A methionine projects from a loop of the target, an autotransporter outer membrane beta-barrel domain-containing protein from Methyloligella halotolerans, and a nanobody binder gathers around it. All structures and binding effects described here are computed, and none has been measured.

The target sequence, possibly a single domain of the protein: MANSVKRQILLSTTMLAGALSGYTGRAYAACVNTSGSTYLCSGTEVVPQTINTANATVITDSTMDFNPMFGNALSIRSSGDVSYTDNDASTYLRSSNGVGLAVTNDSVGAGSTHITTAGVIDGGRYGMIIP

The starting nanobody: QVQLQESGGGLVQAGGSLRLSCAASGSISSSDPMGWYRQAPGKEREFVAAIISPDDTYYADSVKGRFTISRDNAKNTVYLQMNSLKPEDTAVYYCAVIVLGRKSQIYWGQGTQVTVSS

Co-folded model of the target and the binder:
């Protein structure tokens, strides 16, 4: 579902797929396409989160706290330009067994990669990798 | 404050079974994920299994079909049933819990030795 990229007051009656209400399930990704190629990563996640797209502008908010028991906390794979911007010191990307942040640029040409971090990025192997 | 107490490790012949237990005490809830990791000598610690809810479990490929994670919320205890054990499963097994909150935190047990002889 290209869920509308916003939760509205879905604690009302029109919500489905879980992440829109007091549901305890995991119906929605923690990184949501908000417009164009822009993704907002927010909230608490305990399973690996992945963005795989042609171009990605990834931003965070103060609530992002990804801490999975396996895999990478956040993986961003792009076939074009990719940027990750986190200006909030309270954010948290941590993986006990993998990396906190993995950014892979598969562009054939020289797609750009720009990364700004302020929060905690930590991993059992590495905090961050840019292969 | 969270403390984890593992038990059930030991020596077993290949093909055998063991059941590990990890009792958690302190400020935890039934919504806090629990799991198992292992570390063999000279190797990095690796993920084995996690349980997030009764229907939401995850396993490393090397143990799928042989190991089963389960949880008794009344006792705050997670179990790892290990069947069809192989010498490659020999390791120290660690229990872990992620305590959810404003910032999630992971807590580790002390580890229990599992040795599978051929």

Numbering is sequential along each chain and follows no antibody scheme. The methionine is target Met69, initially surrounded by binder Pro33, Tyr37, Phe47, Ala50 and Ile98. Each mutant is made from the working design, the best so far, and compared with it.

## Mutant 1: Ser104Arg

Ser104Arg, in CDR3, is predicted to be severely damaging. The serine hydrogen-bonds to target Asp65 and Asn67, and its backbone also bonds to Asp65. Arginine might seem a natural partner for an aspartate, but the mutant has no reliable binding pose. A long side chain probably cannot reproduce the serine's close-range bonds.

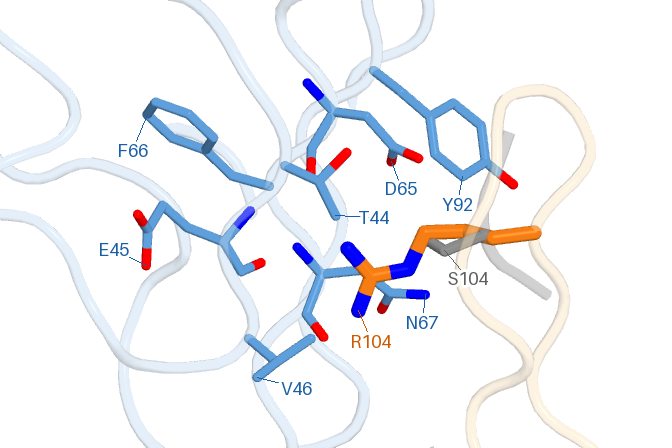
Ser104Arg overlaid on the earlier pose near target Asp65 and Asn67, with the old side chain gray, the new one orange and target residues blue. Here and below, any dashes link polar atoms that lie close in one sampled model; the description keeps to bonds found in a majority of the models.

## Mutant 2: Ile98Met

With Ile98Met, also in CDR3, predicted binding is reduced. Both side chains rest against target Asn67 and Met69, but the surroundings change. Binder Phe47 leaves Met69, Lys103 stops packing on target Ser90, and Ser104 exchanges its side-chain bond to Asp65 for a backbone bond to Asn67. Flexible methionine may support this arrangement less well than isoleucine.

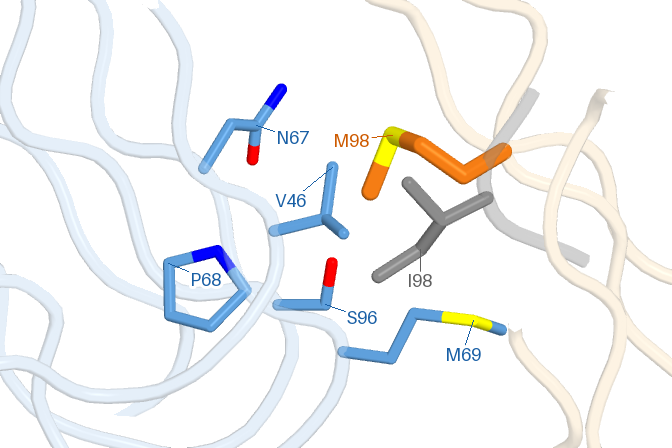
Ile98Met beside target Asn67 and Met69.

## Mutant 3: Ile98Phe

Ile98Phe is predicted to be tolerated, leaving binding about the same. The ring keeps the contacts with target Asn67 and Met69 and extends to Pro68. Meanwhile binder Tyr37 loses target Ser96, and Phe47 loses both Met69 and its backbone bond to Asn97. These changes plausibly cancel, and the working design retains isoleucine.

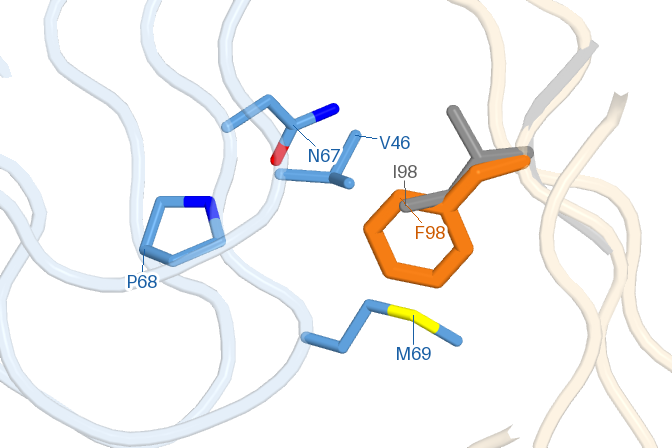
Ile98Phe near target Asn67, Pro68 and Met69, with the old binder overlaid on the new pose.

## Mutant 4: Ile98Val

The modelled interaction gets weaker with Ile98Val. Valine, a carbon shorter, still meets target Met69 but no longer Asn67. The binder shifts, giving up the Phe47 backbone bond to Asn97 and the packing of Lys103 on Ser90. The position seems to need enough bulk to span both Asn67 and Met69.

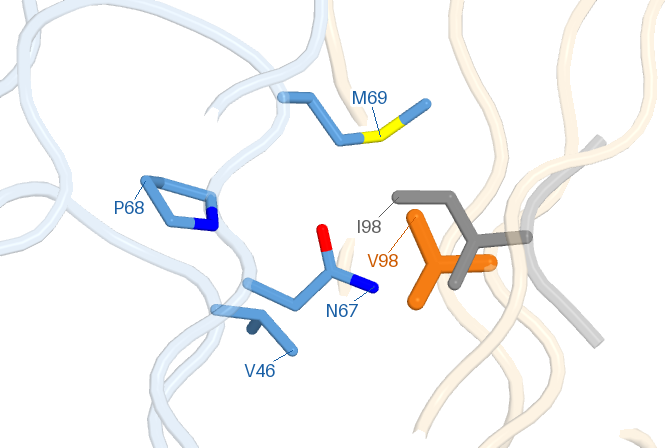
Ile98Val with target Asn67 and Met69.

## Mutant 5: Gly35Tyr

Gly35Tyr, in CDR1, is expected to reduce affinity sharply. The glycine only grazes target Met69, and with tyrosine no dependable pose emerges. The lack of a side chain here probably leaves room for the methionine, which a large ring would crowd out.

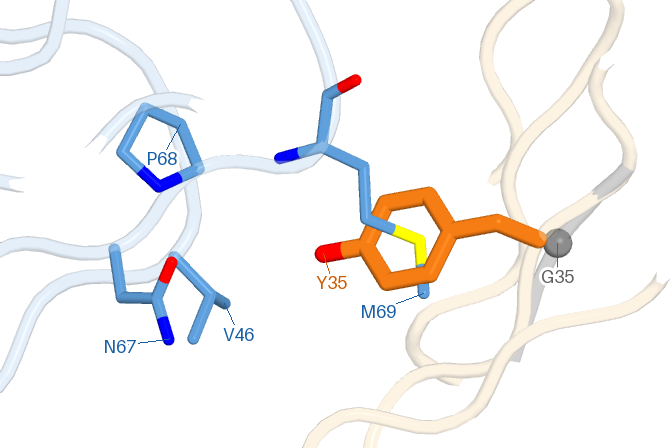
Gly35Tyr overlaid on the earlier pose beside target Met69.

## Mutant 6: Pro33Val and Asp56Arg

Together, Pro33Val in CDR1 and Asp56Arg in CDR2 are predicted to be very harmful. Pro33 lies against target Val46 and Met69, while Asp56 has no consistent partner in the working design. The mutant cannot be placed with confidence. Losing the rigid proline or reversing the charge at 56 could be responsible, but the effects cannot be separated.

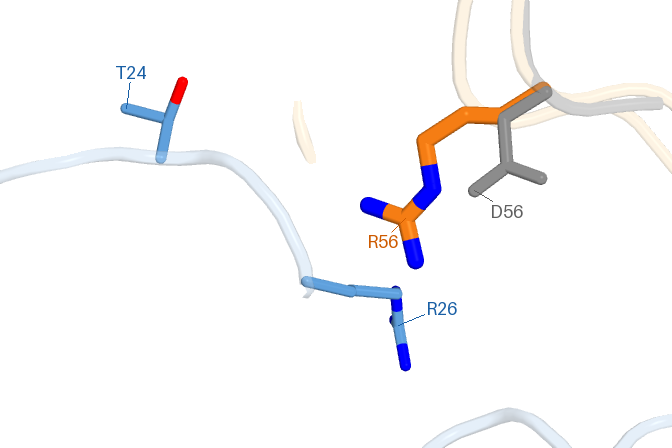
Asp56Arg overlaid on the earlier pose near target Thr24 and Arg26.

## Mutant 7: Asp56His and Ser104Glu

Predicted binding is greatly reduced by Asp56His with Ser104Glu. No convincing pose remains. Glutamate removes the serine hydroxyl that bonds to target Asp65 and Asn67 and brings negative charge near Asp65. That is a plausible cause, although the histidine may contribute.

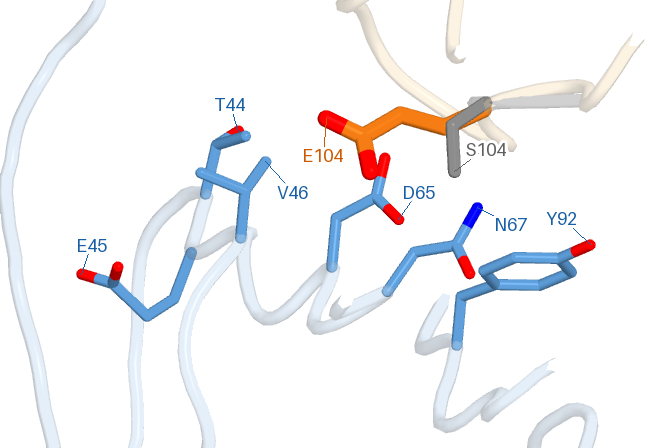
Ser104Glu near target Asp65 and Asn67.

## Mutant 8: Ile106Thr

Ile106Thr, in CDR3, is expected to enhance affinity. The isoleucine merely brushes target Arg94 and Ser96, whereas threonine hydrogen-bonds to Asn67. The pose adjusts so that binder Ile98 also reaches target Val46, while Lys103 stops packing on Ser90. The likely benefit is that an underused hydrophobic side chain becomes a polar partner for the asparagine. Thr106 is carried into the working design.

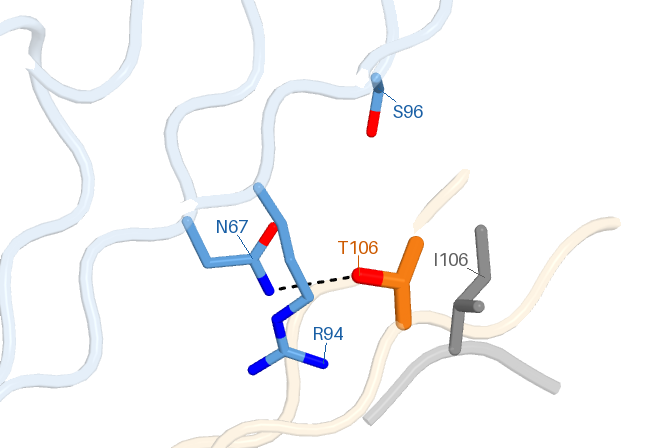
Ile106Thr among target Asn67, Arg94 and Ser96.

## Mutant 9: Ile98Arg

Ile98Arg is predicted to be damaging. Arginine still lies along target Asn67 and Met69, and it adds hydrogen bonds to the Asn67 side chain and the backbone of Asn67 and Pro68. However, the Val46 contact goes and the binder moves. Its Tyr37 stops packing on Met69 and Ser96, and Phe47 loses its backbone bond to Asn97. The new bonds apparently do not repay the lost packing.

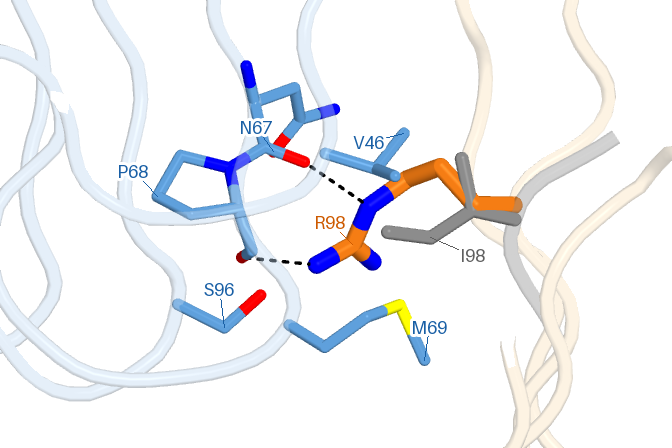
Ile98Arg with target Val46, Asn67, Pro68 and Met69.

## Mutant 10: Tyr58Val and Arg102Gly

The modelled interaction gets stronger when Tyr58Val in CDR2 is combined with Arg102Gly in CDR3. Tyr58 sits against target Val47 and Phe70. In a shifted pose, valine keeps Phe70 and meets Tyr23 instead of Val47, while binder Phe47 parts from Asn97. Position 102 only skims target Asp65, as either arginine or glycine.

The smaller side chain at 58 may let CDR2 settle toward Tyr23, or glycine may relax CDR3, so neither can take the credit alone. Both join the working design, in which binder Asp56 now hydrogen-bonds to Tyr23.

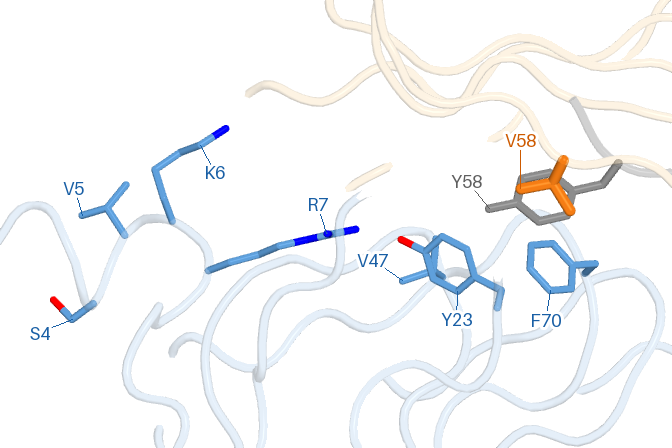
Tyr58Val near target Tyr23, Val47 and Phe70.

## Mutant 11: Ile52Val and Val58Ala

Ile52Val with Val58Ala, both in CDR2, is expected to reduce affinity. Ile52 touches target Val47 and Met69 in the working design, but valine reaches only Val47. Alanine at 58 keeps Tyr23 and Phe70, with less surface to offer. Binder Phe47 regains its contacts with Asn97, yet this seems not to offset the thinner hydrophobic packing. Either truncation could be the cause.

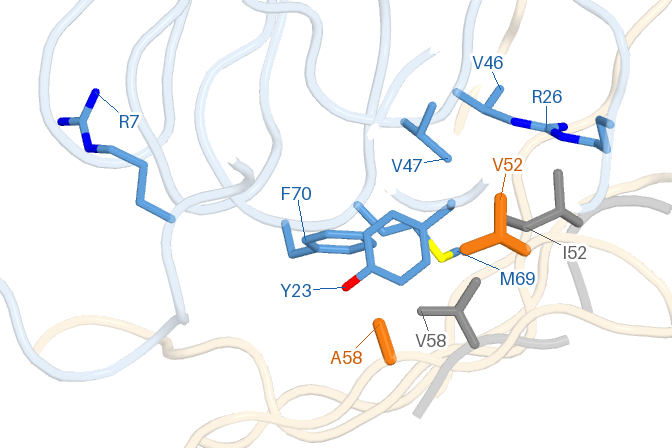
Ile52Val and Val58Ala with target Tyr23, Val47, Met69 and Phe70.

## Mutant 12: Ser104Asp

Ser104Asp is predicted to be highly harmful. In place of the serine's bonds to target Asp65 and Asn67, there is no trustworthy pose at all. Aspartate is short, but it would face another carboxylate without a hydroxyl to donate a hydrogen bond. Since arginine and the glutamate-containing pair fare similarly, this spot appears to favor a small, neutral, polar residue.

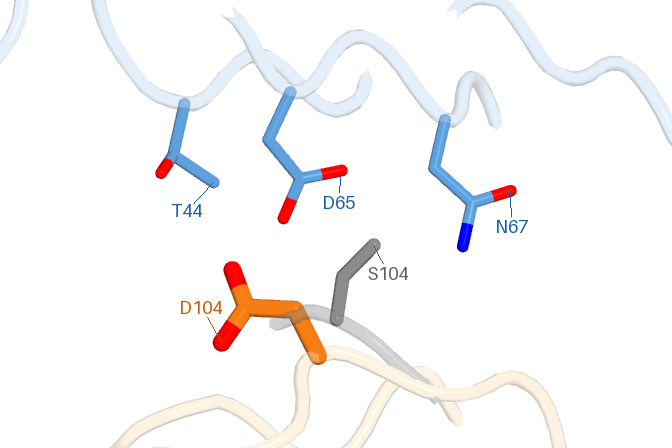
Ser104Asp overlaid on the earlier pose near target Thr44, Asp65 and Asn67.

## Mutant 13: Asp56Ser and Ile98Leu

For Asp56Ser plus Ile98Leu, predicted binding is reduced. Serine loses the aspartate's bond to target Tyr23, and leucine keeps Val46 and Asn67 but misses Met69. Binder Leu100 gains packing on Val46, while Thr106 loses its bond to Asn67. Leucine's different branching may fit less well, though the lost Tyr23 bond could matter as much.

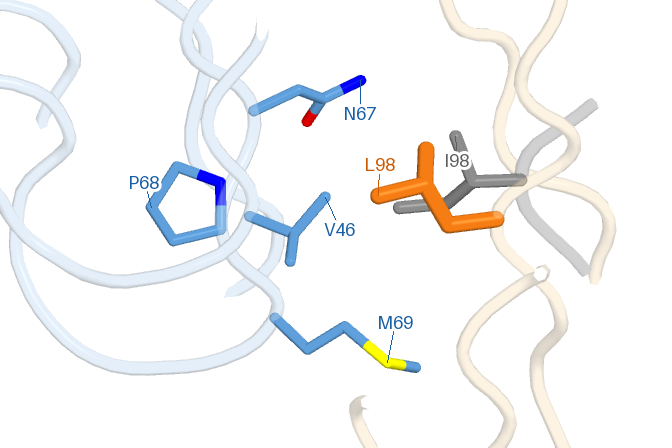
Ile98Leu beside target Val46, Asn67 and Met69.

## Mutant 14: Asp56Leu and Ile98Arg

The modelled interaction gets much weaker with Asp56Leu and Ile98Arg. Leucine gives up the Tyr23 bond and hardly reaches target Val47. Arginine again trades Val46 for hydrogen bonds to Asn67 and Pro68, this time adding Ser96. Binder Arg45 gains a bond to the Ser96 backbone and Leu100 packs on Val46, but Ile52 loses Val47.

The predicted loss exceeds that of Ile98Arg alone. This hints that Asp56 matters, although the working design has changed in between.

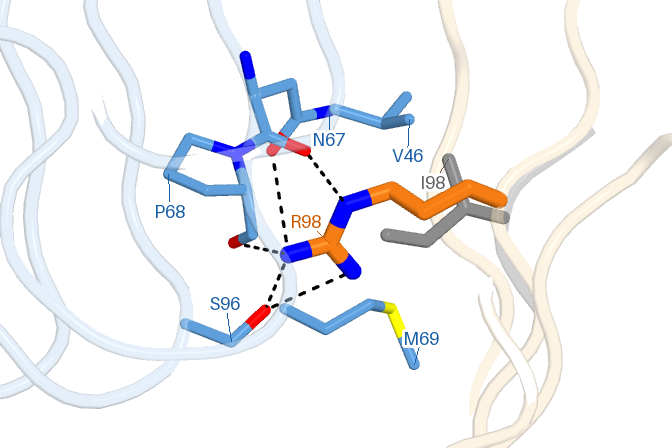
Ile98Arg among target Val46, Asn67, Pro68, Met69 and Ser96.

## Mutant 15: Leu100Glu

Leu100Glu, in CDR3, is expected to reduce affinity substantially. The leucine makes only glancing contact with target Thr44 and Val46. Glutamate packs on Val46, while binder Phe47 loses Met69. Placing a charge against a nonpolar side chain may be costly, but the contacts do not fully explain so large an effect.

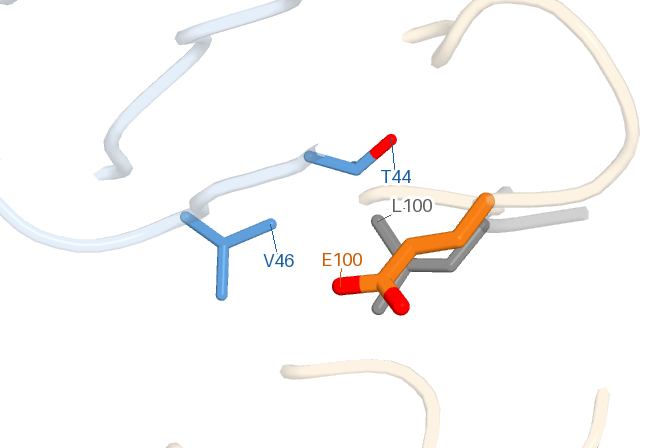
Leu100Glu beside target Thr44 and Val46.

## What the target wants

The best design is mutant 10, carrying Tyr58Val, Arg102Gly and Ile106Thr. Its predicted binding is greatly improved over the start, and its interface is modelled with confidence.

Its sequence: QVQLQESGGGLVQAGGSLRLSCAASGSISSSDPMGWYRQAPGKEREFVAAIISPDDTVYADSVKGRFTISRDNAKNTVYLQMNSLKPEDTAVYYCAVIVLGGKSQTYWGQGTQVTVSS

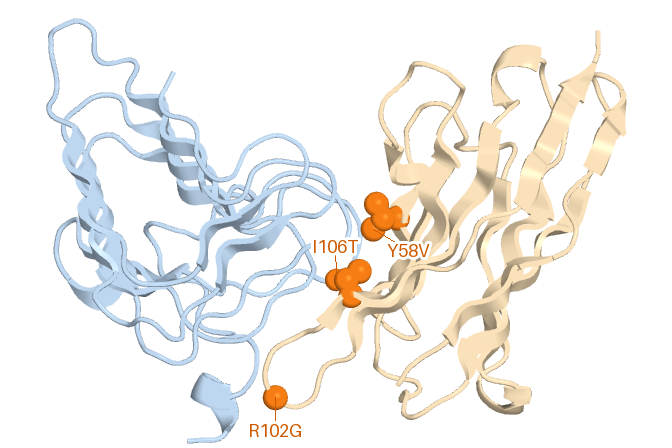
The final complex, with the target pale blue, the binder pale orange and side chains that differ from the start as orange spheres.

The predictions favor a snug, mostly hydrophobic enclosure for target Met69, formed by binder Pro33, Tyr37, Phe47, Ala50, Ile52 and Ile98, with Gly35 leaving space. Isoleucine suits position 98, where it spans target Val46, Asn67 and Met69. Phenylalanine is comparable in the starting background, while methionine, valine and arginine are less favorable.

Target Asp65 and Asn67 call for small hydroxyl-bearing side chains, supplied by binder Ser104 and Thr106. On the CDR2 side, the favored arrangement has Val58 against target Tyr23 and Phe70 and Asp56 bonded to Tyr23, together with Gly102 in CDR3, although these are changed only in pairs.

Other contacts remain untested by mutation. Binder Glu44 forms a salt bridge with target Arg125, Arg45 bonds to Asn97, and Trp108 rests on Ser96. Binder Lys103 lies against target Asp65 and Tyr92 and bonds to the Ser90 backbone.

The predictions argue against a large ring at binder position 35, charged residues at 104, glutamate at 100, and trimming 52 and 58 together. They also disfavor gaining hydrogen bonds at the expense of the packing around Met69.